# Fitting a nanobody to a bacterial phosphatase domain

A surface that mixes charged and aromatic side chains poses a chemical problem: a binder must cover the rings without leaving buried charges short of partners. Our target, a tyrosine-specific protein phosphatase domain-containing protein from Pseudonocardiaceae, presents such a surface to a nanobody.

Target sequence: MQKPTTYPIHHNFPGHLSTMPRPSGGAALTADLTSLRARGTDILVSALTEREQQDLHLTAEATTATEAGLEFHAIPIGDFGIPNRDEITPTLTHLLDRLHGGAHVVVHCWAGIGRSSLLAASLLVMDGVAPTTAWQLITDARGVTVPETNEQRAWVDPFHVKHD

Starting nanobody: QVQLVESGGGLVQPGGSLRLSCAASGIIFSISAVGWYRQAPGKQRELVARSNIYGRIRYADSVKGRFTISRDNDKSTVYLQMNSLKPEDTAVYYCNIDSISIFDGPHFDSWGQGTQVTVSS

Predicted complex (target, then binder):
């Protein structure tokens, strides 16, 4: 069983979108990120706050990811929280473009349930998936009902553009 | 080896109360995130209550005001006090404990085997 465990979401991107719990910190970080890259991951996204990265010994995550050949993005979100939409939309747009270009994107938080699912749902909804369906796809992949809060559930709705 | 043992489940009438316990060994309990999840037949496992390592607690909307998560660091035990129980609370309840120890990585494998709660008239 390869660590970290990723939970691929079933959707017709040319690339792939997965959620995952945090990688191992400290001395084990390089091995985990090397494993992700070797399994085909192109882009790693962290939803951890700076304090969480410190406590998890992940302060070298960005540098270690780059050295392993991963593109890295930090989108810090407080546990049980939501991000500022205007602040992160450019990064989400970039990630969606990369998914359309065939990239494999992995989004993590602490447990890979709440905050990572919010970001994954946003990408699915931006790609035209109805919010209810997006959450169901992520729940099916993760095996635990997502998101963790009604505030997180509602946060993705404005990305949904209804068709005529 | 991390071991989690849930107890306190059972059969109870609507409006009744139960207290679930989860005793943990093999981890540094005081720096762990702790939580309770449940799974009803034919449904996915869902969050009931979780406390992060900073002490912030979140409850599922369906249980808020009725359930209380707590912990006893001296006994390495997490509790779920369940009051005003309803038939829709019927499920297997699983405890989840996630230590910040880097030796084992993320502790999503650190689930108990579950304890059955049945609420029926």
């Amino acid at each position: 069983m390869q660590k970290p465990t990723t939970y691929p979401i079933h959707h017709n991107f040319p690339g792939h979108l997965s959620t995952m719990p945090r990688p191992s910190g400290g001395a084990a970080l390089t091995a985990d990120l090397t494993s992700l890259r070797a399994r085909g991951t192109d882009i790693l996204v962290s939803a951890l706050t700076e304090r969480e990265q410190q406590d998890l010994h992940l302060t070298a995550e960005a540098t270690t990811a780059t050295e392993a050949g991963l593109e890295f993005h930090a989108i810090p979100i407080g546990d049980f929280g939501i991000p500022n939409r205007d602040e992160i939309t450019p990064t989400l747009t970039h990630l969606l473009d990369r998914l359309h270009g065939g990239a494999h994107v992995v989004v993590h938080c602490w447990a890979g349930i709440g905050r990572s699912s919010l970001l994954a749902a946003s990408l699915l909804v931006m790609d035209g998936v109805a919010p209810t369906t997006a959450w169901q796809l992520i729940t099916d992949a993760r095996g635990v009902t997502v998101p963790e809060t009604n505030e997180q559930r509602a946060w993705v709705d404005p990305f949904h553009v209804k068709h005529d | 080896q991390v071991q989690l043992v849930e107890s306190g489940g059972g059969l109870v009438q609507p409006g009744g109360s139960l207290r679930l316990s989860c005793a943990a060994s093999g981890i540094i309990f005081s720096i762990s995130a702790v939580g309770w999840y449940r799974q009803a037949p034919g449904k996915q496992r869902e969050l009931v209550a979780r406390s992060n390592i900073y002490g912030r607690i979140r409850y599922a909307d369906s249980v808020k005001g009725r359930f209380t998560i707590s912990r006893d660091n001296d006994k390495s035990t997490v509790y779920l006090q369940m009051n005003s129980l309803k038939p829709e609370d019927t499920a297997v309840y699983y405890c989840n404990i996630d230590s910040i120890s880097i030796f084992d990585g993320p502790h999503f494998d650190s689930w108990g085997q579950g304890t059955q709660v049945t609420v029926s008239s």

All structures and binding effects here are computed estimates that await experimental confirmation. Numbering is sequential along each chain and follows no antibody scheme. Each mutant is built on, and compared with, the baseline, meaning the best design so far.

## 1. A33L

Binder Ala33, in the CDR1 loop, has no steady target contact. The A33L mutation leaves predicted affinity about the same and is not kept. Leucine reaches target Trp110, but binder Ile100 loses that ring, so the changes may offset each other.

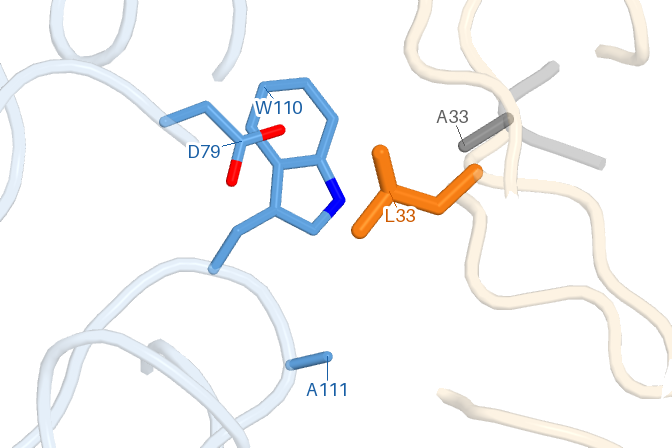
A33L near target Asp79, Trp110 and Ala111, with the old side chain gray, the new one orange and target residues blue. The close-ups each come from a single predicted structure, whose polar contacts are dashed; a bond that most other predictions lack is treated as absent in the text.

## 2. R58K, P106G and F108V

Binder Arg58, in CDR2, lies against target Phe80 and Thr149. In CDR3, Pro106 grazes target Ser24, and Phe108 has no steady partner. Versus the baseline, this mutant is predicted to bind worse and is dropped. The new residues keep the same contacts, so the cause is unclear, although binder Ile100 again leaves target Trp110.

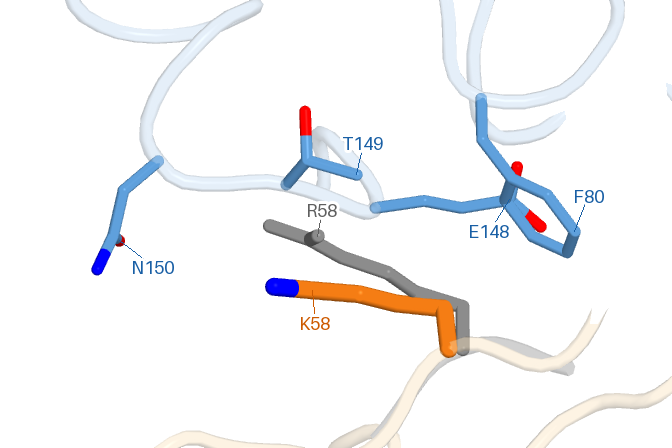
R58K beside target Phe80, Glu148, Thr149 and Asn150.

## 3. I31L, A33L and R58N

Binder Ile31 and Ala33 lack steady contacts, while Arg58 rests on target Phe80 and Thr149. In the model, the combination appears to boost binding, and it becomes the baseline.

Leu31 brushes target Trp110, and Leu33 sits against it. Asn58 keeps target Phe80 and hydrogen-bonds to the backbone of Glu148, while binder Gln44 gains hydrogen bonds to target Gln136 and Asp140. A33L alone is neutral, so the gain presumably needs at least one of its companions.

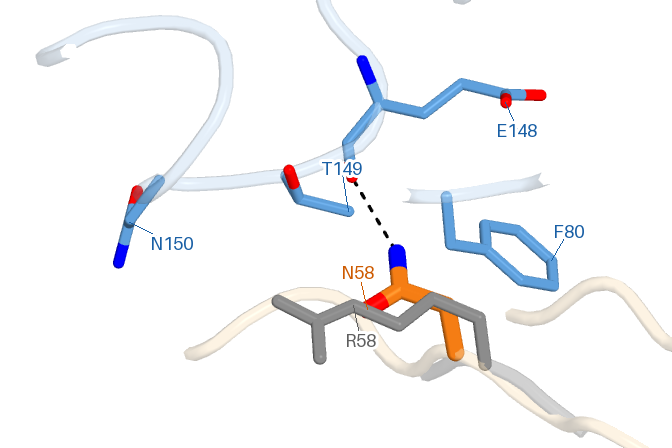
R58N beside target Phe80, Glu148, Thr149 and Asn150.

## 4. L31I, I53E and D109F

Binder Leu31 skims target Trp110, Ile53 leans on the same ring, and Asp109 just reaches target Arg142. With these mutations, the binder is expected to hold the target far less firmly, so the baseline stands.

Glu53 still touches Trp110 but brings a negative charge close to target Asp55. Repulsion is plausible, though not isolated: Ile31 also loses its light contact, and Phe109 meets target Ala111.

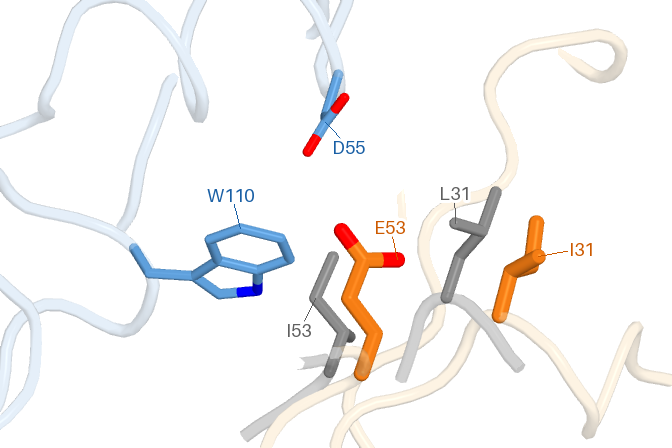
I53E and L31I with target Asp55 and Trp110.

## 5. N52G

Binder Asn52, in CDR2, hydrogen-bonds to target Asp79. The computed verdict on N52G is a worse binder, and it is discarded. Glycine makes no steady contact, and binder Tyr54 slips off target Glu52. The amide probably both satisfies Asp79 and helps position the loop.

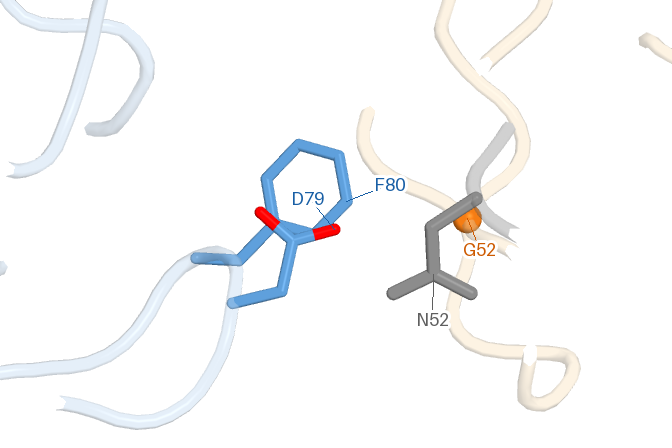
N52G with target Asp79 and Phe80.

## 6. S99G

Binder Ser99, in CDR3, hydrogen-bonds through its backbone to target Arg22. The S99G mutation boosts predicted affinity and is carried forward.

That bond survives, since it needs no side chain. Binder Asp98 gains a backbone hydrogen bond to target Trp110, and binder Phe108 reaches target Pro4 and Pro21. Glycine's conformational freedom may let the loop settle more favorably.

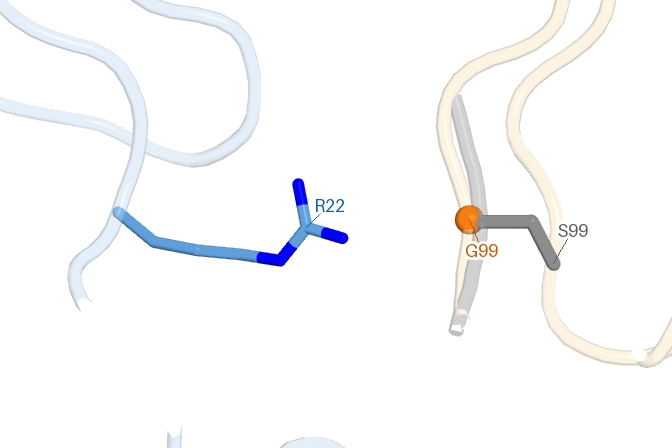
S99G next to target Arg22.

## 7. R50H

Binder Arg50, in CDR2, forms salt bridges with target Asp79 and Glu148 and lies against Phe80. By calculation, R50H appears to compromise binding severely, so arginine stays.

Histidine retains Phe80 and hydrogen-bonds to Glu148, but the salt bridges vanish. A shorter, mostly neutral side chain seems a poor match for these acids.

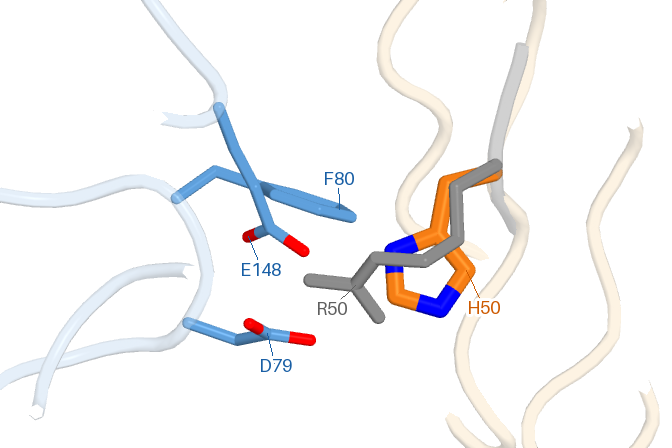
R50H among target Asp79, Phe80 and Glu148.

## 8. I53P

In the current baseline, binder Ile53 touches target Asp55 and Trp110. With I53P, the modelled binder holds the target more firmly, and this mutant becomes the baseline.

Proline keeps only Trp110, but binder Tyr54 now also packs against that residue, and binder Asp98 adds a hydrogen bond to it. Proline restricts the backbone and may steady CDR2 in a useful shape.

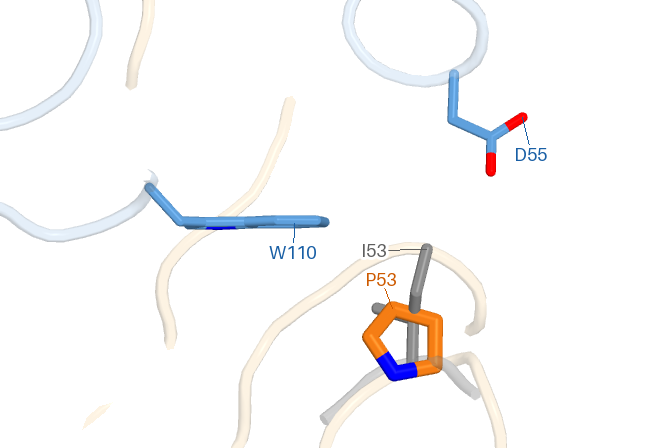
I53P with target Asp55 and Trp110.

## 9. R50T, R56F and D98R

Binder Arg50 pairs with target Asp79 and Glu148 and, like Arg56, touches target Phe80. Binder Asp98 forms a salt bridge with target Arg22 and contacts Trp110 and Ala111. The prediction is a far worse binder, which is rejected.

No reliable bound arrangement emerges, so new contacts cannot be assigned. Removing the acids' positive partner and placing arginine near target Arg22 could both contribute.

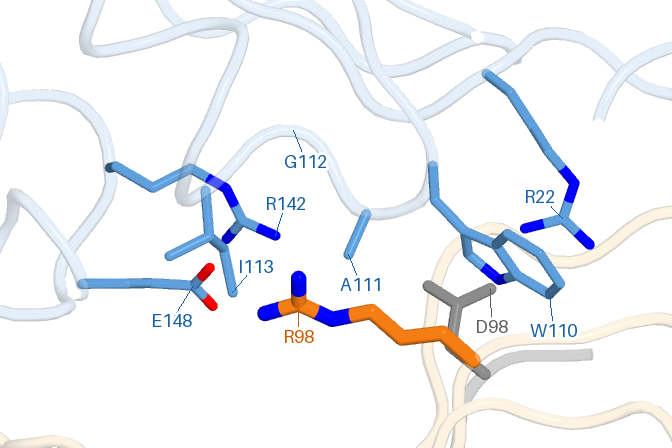
D98R, with the mutant laid onto the baseline's pose, near target residues including Arg22, Trp110, Ala111 and Arg142.

## 10. L33R

Binder Leu33 rests against target Trp110. The L33R mutation compromises predicted affinity and is set aside.

Arg33 keeps Trp110 and forms salt bridges with target Asp79 and Glu148. However, it approaches the positive target Arg115, and binder Arg50 loses its bridge to Asp79. The added charge probably competes for an acid that already has a partner.

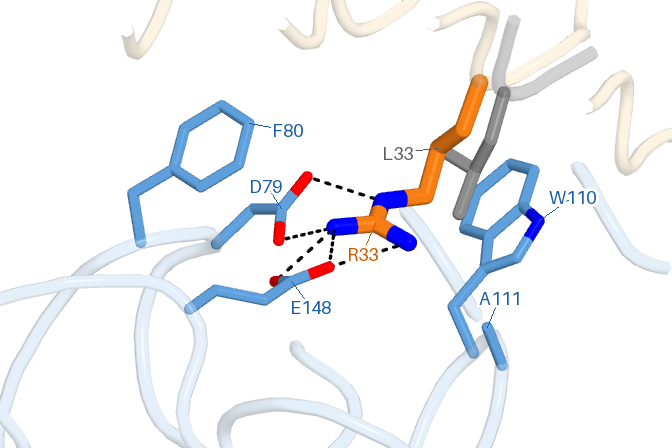
L33R among target Asp79, Phe80, Trp110, Ala111 and Glu148.

## 11. L33A

This mutation returns binder Leu33, on target Trp110, to the original alanine. Versus the baseline, L33A is computed to bind worse, so leucine remains.

Alanine still touches Trp110, but binder Tyr54 loses its packing there and binder Asp98 loses a hydrogen bond to it. Since A33L is neutral in the starting design, leucine's value seems to depend on the mutations around it.

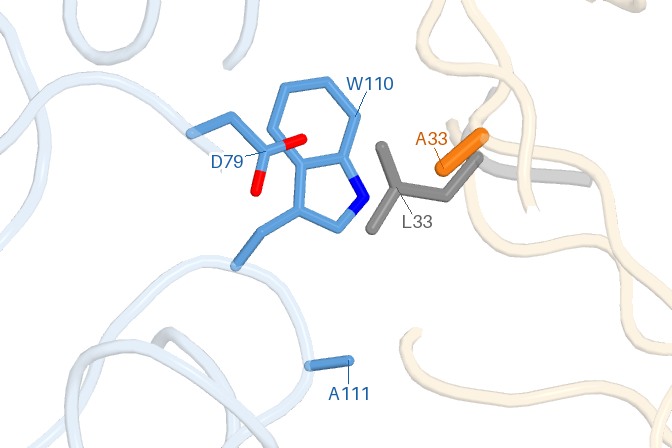
L33A near target Asp79, Trp110 and Ala111.

## 12. D98N

Binder Asp98 pairs with target Arg22, hydrogen-bonds to Trp110 and touches Ala111. In the model, D98N appears to be neutral, and the baseline is unchanged.

Asparagine trades the salt bridge for a hydrogen bond to Arg22 and keeps the bonds to Trp110. Hydrogen bonding may therefore matter more here than negative charge.

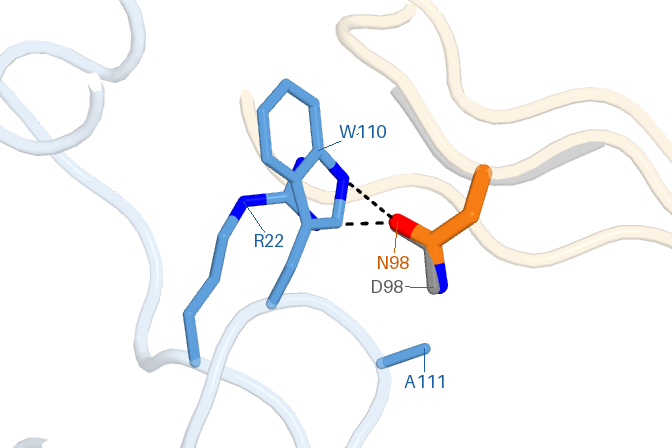
D98N with target Arg22, Trp110 and Ala111.

## 13. L33F, N52G and Y54N

Binder Leu33 contacts target Trp110, and Asn52 bonds to target Asp79. Binder Tyr54 spreads over target Arg51, Glu52, Asp55 and Trp110, hydrogen-bonding to Asp55. With these mutations, the binder is predicted to hold the target much less firmly, and none is kept.

Phe33 meets Asp79 and Trp110, but Gly52 and Asn54 make no steady contact. N52G alone hurts an earlier baseline, and losing the broad tyrosine ring plausibly adds to the damage.

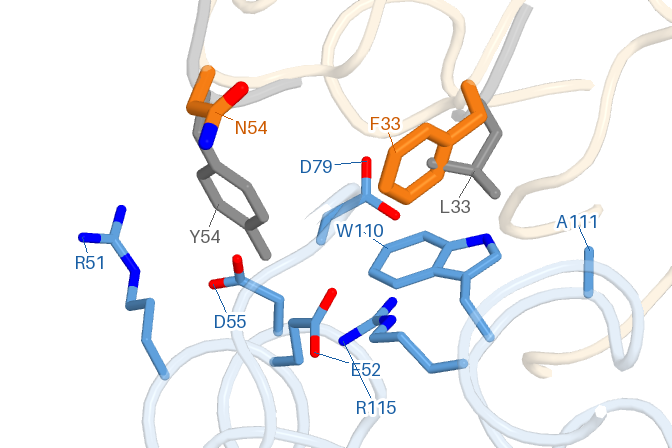
L33F and Y54N with target residues including Arg51, Glu52, Asp55, Asp79 and Trp110.

## 14. L31F, N58L and D104I

Binder Leu31 grazes target Asp55 and Trp110, Asn58 touches target Phe80 and bonds to the Glu148 backbone, and binder Asp104 has no steady partner. The calculation marks this mutant as a worse binder, and it is dropped.

Phe31 makes fuller contact with its neighbors, Leu58 lies against target Phe80, Glu148 and Thr149, and Ile104 stays unengaged. The added packing may not repay the lost hydrogen bond, though no mutation is isolated.

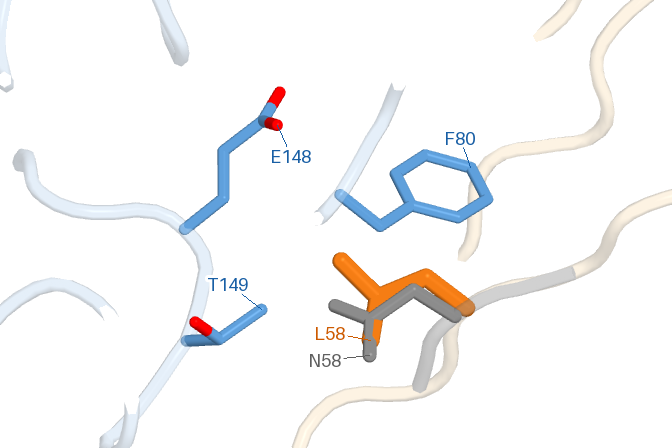
N58L beside target Phe80, Glu148 and Thr149.

## 15. N52P

Binder Asn52 offers its amide to target Asp79. The N52P mutation sharply compromises predicted affinity and is not adopted.

Proline has no hydrogen-bond donor and makes no steady contact. Binder Tyr54 leaves target Glu52, as with glycine, and binder Gln44 loses its bonds to target Gln136 and Asp140. Proline may also distort the loop enough to shift the whole nanobody.

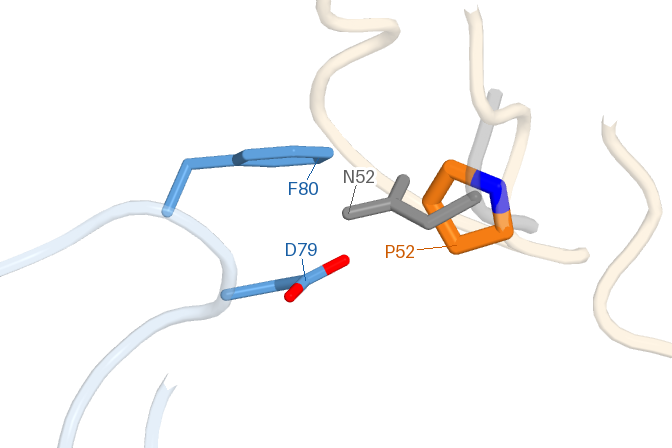
N52P with target Asp79 and Phe80.

## What this target wants from a binder

The best design is mutant 8, which carries I31L, A33L, I53P, R58N and S99G. It is predicted to bind far better than the start, with a confidently modelled interface.

Final nanobody: QVQLVESGGGLVQPGGSLRLSCAASGIIFSLSLVGWYRQAPGKQRELVARSNPYGRINYADSVKGRFTISRDNDKSTVYLQMNSLKPEDTAVYYCNIDGISIFDGPHFDSWGQGTQVTVSS

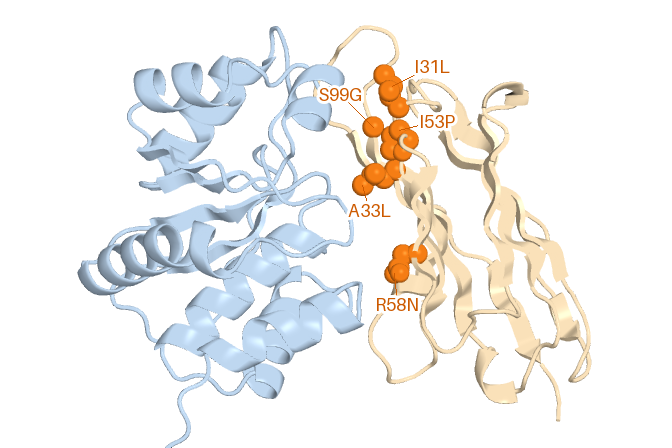
The final complex, with the target pale blue, the binder pale orange and side chains that differ from the start as orange spheres.

The predictions favor an interface centered on CDR2: arginine at binder position 50 for target Asp79 and Glu148, asparagine at 52 for Asp79, and proline at 53 against Trp110. Tyrosine at 54 and asparagine at 58 also look useful, although they are only changed alongside other residues.

In this setting, leucine is preferred at binder position 33, beside target Trp110. CDR3 does well with glycine at 99 and either aspartate or asparagine at 98, hydrogen-bonding to target Arg22 and Trp110. Framework residues, including binder Tyr37, Gln44, Arg45 and Asp61, extend the interface but remain untested.

The predictions disfavor giving up the positive charge at binder position 50, adding a competing one at 33, and putting glycine or proline at 52. More tentatively, they argue against an acid at 53, near target Asp55, and against trading the hydrogen bond at 58 for hydrophobic bulk.